Side-chain swaps in a minibinder against the tryptophan synthase alpha chain

The target was the bacterial tryptophan synthase alpha chain.

Target sequence: MHLDQFIHQQRQQKDILLMSHTVLGYPAWEDNRKAIAAMVQAGVELIELQFPFSEPIADGPILLAANHGAIQTGTSIQDCFHFAAEITQRYPQTRFVIMTYVNILFKYGIRNFVTTAAQSGIAGCIIPDLPPEQAAAYITICREQSLATIFLVTPENSLQRIQQIIDYTSGLIYCVARPGVTGQQTLFSTQLHQYLYRVHAMTSLPIAVGFGIQSADDVQDLIGSADIATVGTYAVQYYCEHGADALQRLMQGLRTG

Starting binder sequence: MYTNEELLEALENGDFEAGDFGYELMKAAMKELGLISESKFNMVAYAYAMGNEALESEILAAIKEEIGEEKYEELLEKFKEYLESQ

Co-folded model of the target and the binder:
């Protein structure tokens, strides 16, 4: 089942879906198993598997240390694919996407990366720094393997640029947003909904939204405007600070209050 | 959201931990000045969507390392001029 079809089917039964996050090899492989089990038990429909790579402008101090730690212990791209194959086989009801950066794609080789990802049971890839107009080979090979090509849109994108990005995208469109630091939640919510409405008017693709979601109130605000709420580094940190049982309760509470 | 006046005050006081300064600088560098690619901005935008807790000073240092000292100082000066012109 293609990723967009899966999301649409789940949305018939749920007002909003969750996508959560892991950094492979951090703190250790067994922690990844425990965190994913907790997320799956909480009913999380999508999970990002971040391949470890250090990029200071993309990672905070905690994730920067996590990526360096995984790399220093010898975590390889092949180890990440072996883990992906294990976890996708164990949880066939859940969809897993790879998150990584373009230099990992190039180092492994585009065809090798995509075919190995598809063989590992991965549903799609998020590569934030890959320009879609420079990604023809990647997109073609992903289409051959039924692997979703997930691209980002931002509020800074023109309507023309959003349409161009949509034309390259499959599975879901990832709408990034940023809450202001002004503390004016009502203004941010209005601007977020206007932005999501514009994207919604341009595509039938499922819409995923991230803006540092941490609470049920954050998720509730998106109902009717987005298909997927994303929980990123907060989920990783929450597991590390409080353990798997607490993570499960957190994720369960995001949709039920 | 930061106003242009708040961003100018942060810049003048050297308060690079005040909110979204690194994000706004990167956005201006991309959209207004042409010094940063959309790909580079998308990395920062994705990090914010993930709830990334990176220190603003670390984002600015990484920008400086990527574009070099001369272009970084040019970026700050052009950003100040842009904010003052609003």
């Amino acid at each position: 089942m293609h990723l967009d079809q899966f999301i649409h089917q789940q949305r018939q039964q749920k007002d909003i879906l969750l996508m959560s996050h892991t950094v492979l090899g951090y703190p250790a492989w067994e922690d990844n198993r425990k965190a994913i089990a907790a997320m799956v038990q909480a009913g999380v429909e999508l999970i990002e598997l971040q391949f470890p790579f250090s990029e200071p402008i993309a990672d905070g101090p905690i994730l920067l240390a996590a990526n360096h730690g995984a790399i220093q212990t010898g975590t390889s791209i092949q180890d990440c694919f072996h883990f992906a194959a294990e976890i996708t086989q164990r949880y066939p009801q859940t969809r897993f996407v790879i998150m990584t950066y373009v230099n990992i794609l190039f180092k492994y080789g585009i065809r090798n990366f995509v075919t190995t990802a598809a063989q590992s049971g991965i549903a799609g890839c998020i590569i934030p720094d890959l320009p879609p107009e420079q990604a023809a080979a990647y997109i073609t090979i992903c289409r051959e393997q039924s692997l979703a090509t997930i691209f980002l849109v931002t509020p800074e994108n023109s309507l023309q640029r959003i349409q161009q990005i949509i034309d390259y995208t499959s599975g879901l469109i990832y709408c990034v947003a940023r809450p202001g630091v002004t503390g004016q939640q009502t203004l941010f919510s209005t601007q977020l909904h206007q932005y999501l409405y514009r994207v919604h008017a341009m595509t039938s693709l499922p819409i995923a939204v991230g803006f540092g979601i941490q609470s049920a109130d954050d998720v509730q605000d998106l109902i009717g405007s987005a298909d997927i709420a994303t929980v990123g580094t907060y989920a990783v940190q929450y597991y590390c600070e409080h353990g798997a049982d607490a993570l499960q309760r957190l994720m369960q509470g995001l949709r039920t209050g | 959201m930061y106003t242009n006046e708040e961003l100018l005050e942060a810049l003048e006081n050297g308060d690079f931990e005040a909110g979204d300064f690194g994000y706004e600088l990167m956005k201006a560098a991309m959209k207004e000045l042409g010094l940063i690619s959309e790909s580079k901005f998308n990395m920062v935008a994705y990090a914010y969507a993930m709830g990334n807790e990176a220190l603003e000073s670390e984002i600015l240092a990484a920008i400086k390392e990527e574009i070099g000292e001369e272009k970084y100082e040019e970026l700050l000066e052009k950003f100040k001029e842009y904010l003052e012109s609003q």

All structures and binding effects described here were computed, and only experiments could confirm them.

Trial 1. Swapping binder Tyr23 to Trp and Ser39 to Tyr sent computed binding far below that of the starting design, which served as the first reference. Ser39, on binder helix 3, had hydrogen-bonded to the backbone of target Asp129. Tyrosine still lay against Asp129 and reached target Pro131, but lost that bond, while Trp23 rested on target Arg178 as Tyr23 had. Binder Lys40 also left target Ile57, and binder Asn52 lost its bond to the backbone of target Gly60. A bulky ring may have been a poor substitute for serine so near the target backbone, though neither swap was tested alone. Both were dropped.

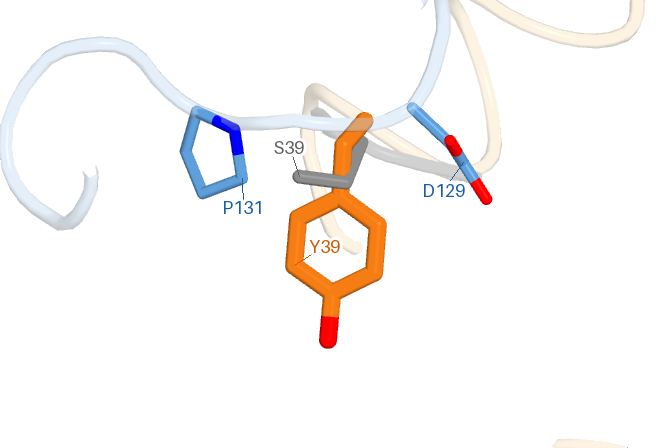
Binder Ser39 to Tyr, with the old side chain in gray, the new one in orange, and target Asp129 and Pro131 in blue. These views use one predicted model apiece and draw its polar contacts as dashes; some don't hold up in repeat predictions, and the text doesn't count them.

Trial 2. Binder Ala49 to Leu, Leu55 to Glu and Ala62 to Pro were together expected to hurt badly, and the reference stood. The variant could not be placed reliably on the target, so only the old contacts offered clues. Ala49 had fitted against target Val176 and Gly210, with its backbone hydrogen-bonded to those of target Phe211 and Gly212, an approach that probably left little room for leucine. On binder helix 4, Leu55 had only grazed target Pro61, and Ala62 had touched target Ile57. Proline, which lacks the amide hydrogen a helix relies on, could also have distorted the binder.

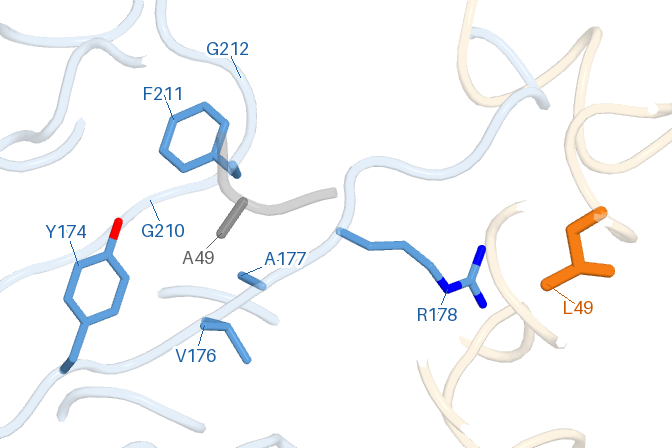
Binder Ala49 to Leu, laid onto the reference pose among target Tyr174, Val176, Gly210, Phe211 and Gly212.

Trial 3. With binder Met1 to Tyr and Asp20 to Leu, computed binding went down steeply, and the pair was discarded. Met1 had touched target Gln191, while Asp20, on helix 2, had formed a salt bridge with target Arg178. Leucine could not supply that charge pairing, but with no dependable model of the new complex, the cause stayed uncertain.

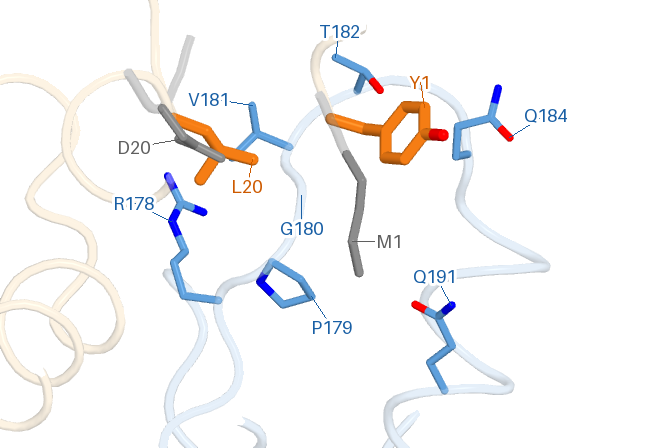
Binder Met1 to Tyr and Asp20 to Leu, shown with target Arg178, Pro179, Val181 and Gln191.

Trial 4. The binder swaps Tyr23 to Met, Phe41 to Arg and Met43 to Ile lowered computed binding greatly, leaving the reference unchanged. Met23 kept the contact with target Arg178. However, Phe41 had lain against target Thr154 and Glu156, which arginine scarcely reached, and Ile43 retained target Glu55, Ala58 and Asp129 but lost Ile57 and Tyr101. Other losses included the hydrogen bond from the backbone of binder Gly51 to target Thr233. The flat ring and the long, flexible methionine seemed to fill this surface better than their replacements.

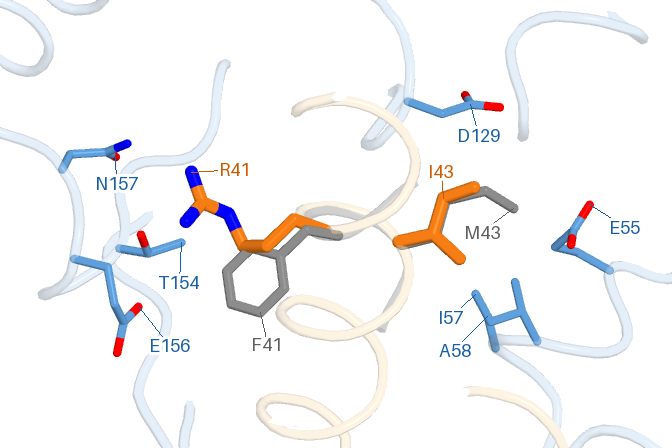
Binder Met43 to Ile and Phe41 to Arg, with target Glu55, Ile57, Ala58, Asp129, Thr154 and Glu156.

Trial 5. Changing binder Asp20 to Lys and Glu38 to Gln was expected to hurt, and neither swap was kept. Lys20 made no lasting contact where aspartate had paired with target Arg178. Glu38 had held a salt bridge with target Arg161 and a hydrogen bond with target Asn157, whereas neutral glutamine merely brushed Arg161 and Pro131. Removing two acidic partners of target arginines was a likely cause, although the bond from binder Gly51 to target Thr233 disappeared here too.

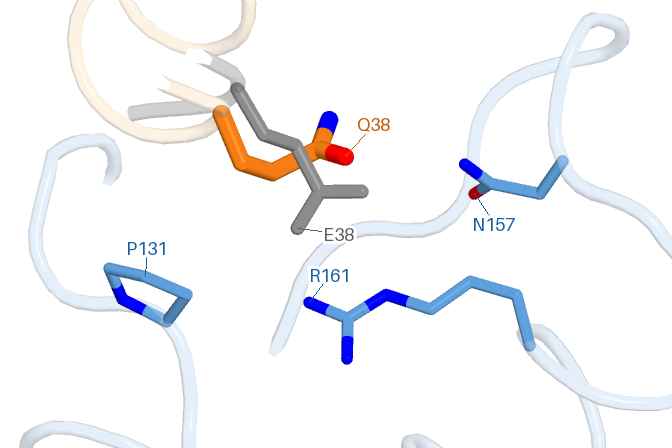
Binder Glu38 to Gln beside target Pro131, Asn157 and Arg161.

Trial 6. With binder Met50 to Gln and Asn52 to Asp, computed binding went up, and this variant became the reference. At the end of helix 3, Met50 had sat against target His21 and Gly232. Glutamine preserved those contacts and a backbone bond to target Thr233, while adding hydrogen bonds to target His21 and Tyr174. An amide of similar length plausibly suited these polar neighbors better than methionine did. In the following loop, Asn52 had bonded to the backbones of target Ala58 and Gly60, and Asp52 bonded to Thr233 instead. Elsewhere, binder Ala45 gained contact with target Val176, and binder Lys27 lost its salt bridge to target Glu156. The gain could not be assigned to either swap alone.

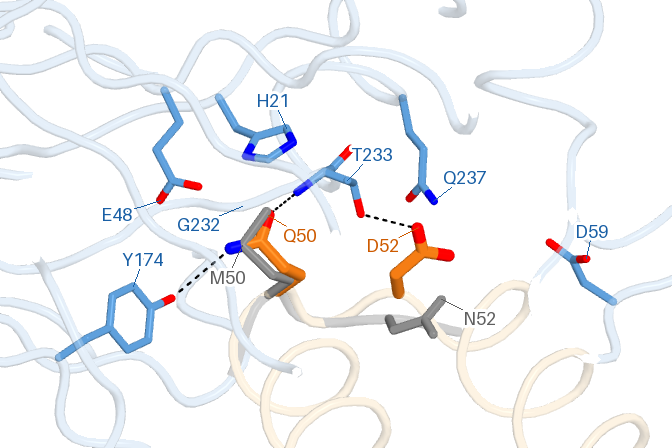
Binder Met50 to Gln and Asn52 to Asp, with target His21, Glu48, Tyr174, Gly232 and Thr233.

Trial 7. Binder Met1 to Tyr, Phe41 to Gln, Ala49 to Leu and Gln50 to Tyr drove computed binding far down and were rejected. No trustworthy bound arrangement emerged. In the reference, Met1 had only skimmed the target, but Phe41 had covered target Thr154 and Glu156, Ala49 had nestled against target Tyr174, Val176 and Gly210, and binder Gln50 had bonded to target His21 and Tyr174. Enlarging two adjacent residues may have crowded the end of helix 3.

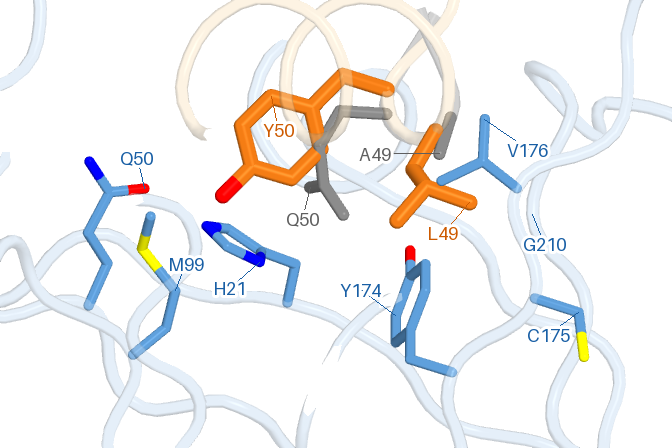
Binder Gln50 to Tyr and Ala49 to Leu, laid onto the reference pose near target His21, Met99, Tyr174, Val176 and Gly210.

Trial 8. Binder Lys27 to Arg, Tyr46 to Met, Glu53 to Tyr and Glu58 to Lys were together expected to help, and all four passed into the reference. Tyr46 had occupied a largely hydrophobic pocket formed by target Met99, Pro128, Leu152 and Tyr174, and had hydrogen-bonded to target Glu48. Methionine gave up that bond but kept the other contacts and added target Ile126. Binder Gln50 took over as the partner of Glu48, and binder Asn42 gained a bond to the backbone of Pro128. Arg27 stayed against target Glu156, Tyr53 made no lasting contact, and Lys58 remained peripheral. A better fit of flexible methionine in the pocket was a reasonable inference, though no variant isolated it.

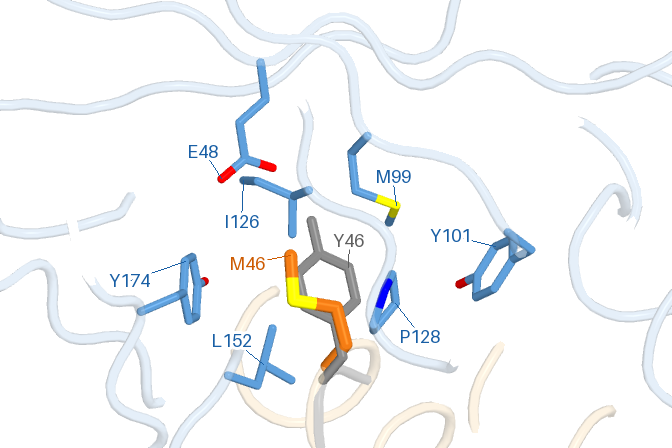
Binder Tyr46 to Met among target Glu48, Met99, Ile126, Pro128, Leu152 and Tyr174.

Trial 9. After binder Arg27 to Glu, Met30 to Glu, Ala45 to Ile and Met46 to Phe, computed binding went down sharply, so the reference held. Glu27 put a negative charge beside target Glu156, and Glu30 lost the contact methionine had made with that residue. Ile45 touched target Thr154 as well as Val176, and Phe46 met the same pocket residues as Met46, but the binder as a whole shifted. Charge repulsion, extra bulk on helix 3, or both could have been responsible.

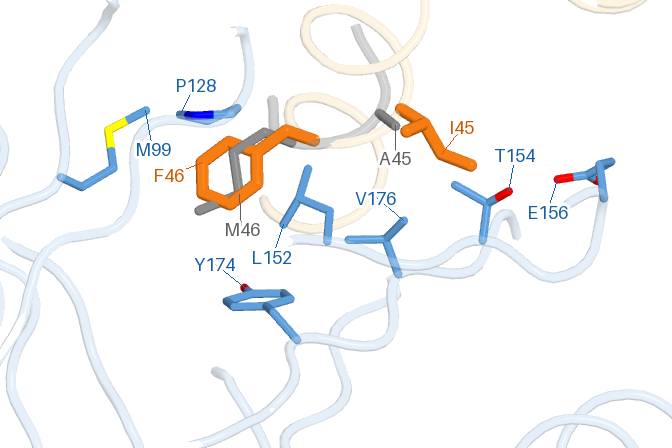
Binder Met46 to Phe and Ala45 to Ile, with target Met99, Pro128, Leu152, Thr154, Tyr174 and Val176.

Trial 10. Binder Glu38 to Lys and Ala49 to Val were expected to hurt severely and were not carried forward. The variant had no well-defined position on the target. Lysine would have faced target Arg161 with a like charge where Glu38 had made a salt bridge. Branched valine may also have been too wide for the space alanine occupied next to target Tyr174, Val176 and Gly210.

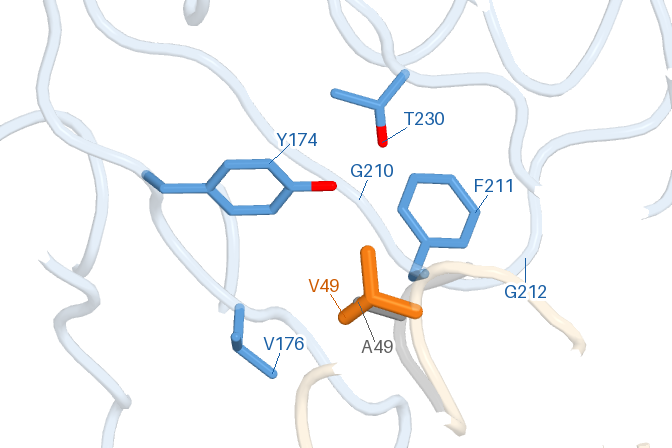
Binder Ala49 to Val near target Tyr174, Val176, Gly210, Phe211 and Gly212.

Trial 11. Combining binder Glu24 to Met, Asn42 to Lys, Asp52 to Leu and Ala62 to Lys took computed binding far below the reference, which was retained. The new complex was too uncertain to interpret. Previously, Glu24 had formed a salt bridge with target Arg178, Asn42 had bonded to target Pro128 while touching Leu152, Asp52 had met target Thr233, and Ala62 had rested on target Pro61 and Ile62. Losing polar partners and placing long, charged lysines against nonpolar residues were both possible causes.

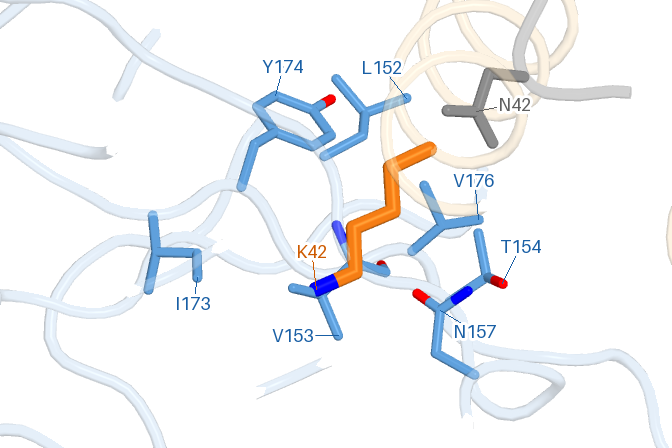
Binder Asn42 to Lys, laid onto the reference pose beside target Leu152, Thr154, Asn157, Tyr174 and Val176.

Trial 12. Binder Ala28 to Phe, Lys71 to Glu and Ser85 to Lys left computed binding about the same, and the reference stayed. None of these positions held a lasting target contact before or after, which fitted the outcome. Elsewhere, binder Arg27 gained a salt bridge with target Glu156, and binder Met46 lost touch with target Ile126.

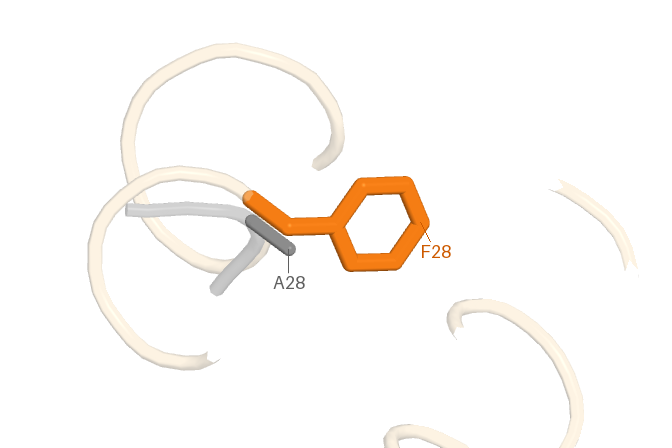
Binder Ala28 to Phe, with no target residue near enough to draw.

Trial 13. With binder Thr3 to Ser, Phe16 to Glu and Lys71 to Glu, computed binding went up, making this variant the reference. Thr3 had grazed target Val181, serine made no lasting contact, and the other two positions stayed clear of the target. Binder Met1 also lost contact with target Phe188. The contacts did not explain the gain.

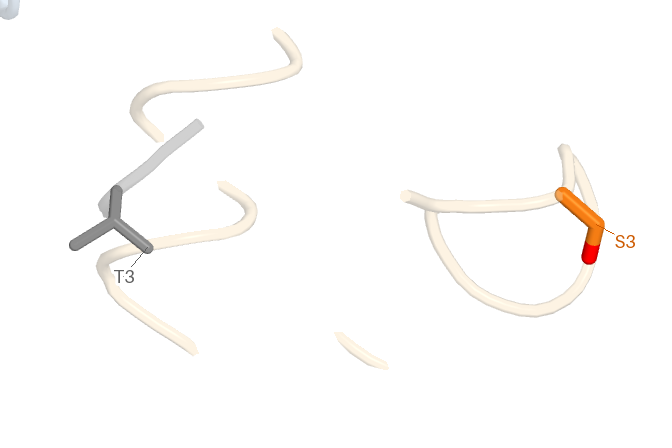
Binder Thr3 to Ser, with the old binder laid onto the new pose and no target residue near enough to draw.

Trial 14. Binder Lys31 to Gln, Met43 to Leu and Ala45 to Arg were expected to hurt, and the reference was kept. Gln31 preserved lysine's hydrogen bond to the backbone of target Glu156, while Leu43 retained target Tyr101 and Asp129 and added Pro56. Alanine had touched only target Val176, whereas Arg45 also made a hydrogen bond to target Thr154 and a salt bridge with Glu156. However, binder Tyr23 and Met30 lost contact with Glu156, and binder Ser39 lost its bond to the backbone of Asp129. The large arginine may have gained its contacts at its neighbors' expense, though the other swaps could also have contributed.

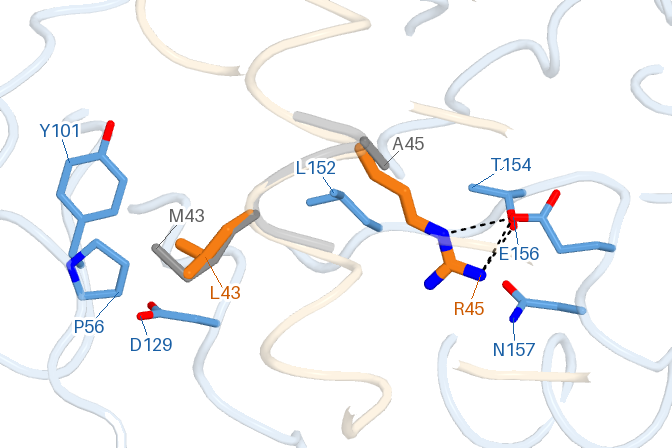
Binder Met43 to Leu and Ala45 to Arg, with target Pro56, Tyr101, Asp129, Thr154 and Glu156.

The design from trial 13 was the best overall. It carried the swaps from trials 6, 8 and 13, its interface was modelled with confidence, and its computed binding was far above that of the starting design.

Final binder sequence: MYSNEELLEALENGDEEAGDFGYELMRAAMKELGLISESKFNMVAMAYAQGDYALESKILAAIKEEIGEEEYEELLEKFKEYLESQ

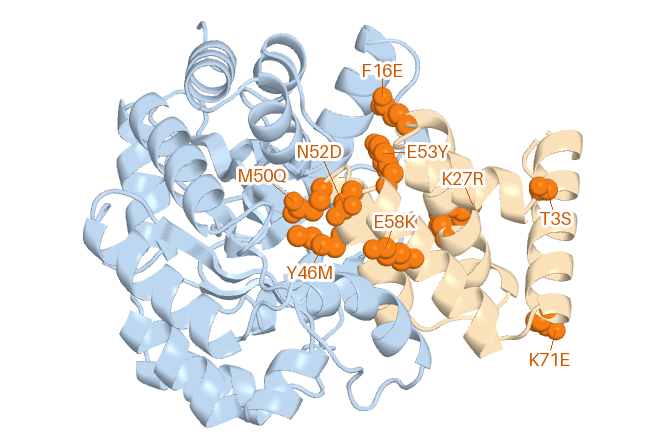
The whole final complex, with the target in pale blue, the binder in pale orange, and side chains that differ from the start as orange spheres.

The predictions favored an interface carried by binder helix 3. They preferred a flexible hydrophobic Met46 in the pocket of target Met99, Ile126, Pro128, Leu152 and Tyr174, and a polar binder Gln50 bonding to target His21 and Glu48. A small binder Ala49 accompanied close backbone pairing with target Gly212, while binder Gly51 and Asp52 met target Thr233. Earlier in the helix, the favored designs kept compact, polar Ser39 and Asn42 for the backbones of target Asp129 and Pro128, aromatic Phe41 against target Thr154 and Glu156, and Met43 against target Tyr101. Around this core, they kept acids facing the target's arginines, with binder Glu38 at Arg161 and Glu24 at Arg178, while Tyr23, Arg27, Met30 and Lys31 of binder helix 2 surrounded target Glu156.

Because swaps always came in groups, the warnings were inferences too. The predictions disfavored designs that enlarged binder positions 39, 45 or 49, replaced Phe41 with a polar residue or Met43 with a branched one, removed the acids paired with target arginines, or set a negative charge beside target Glu156.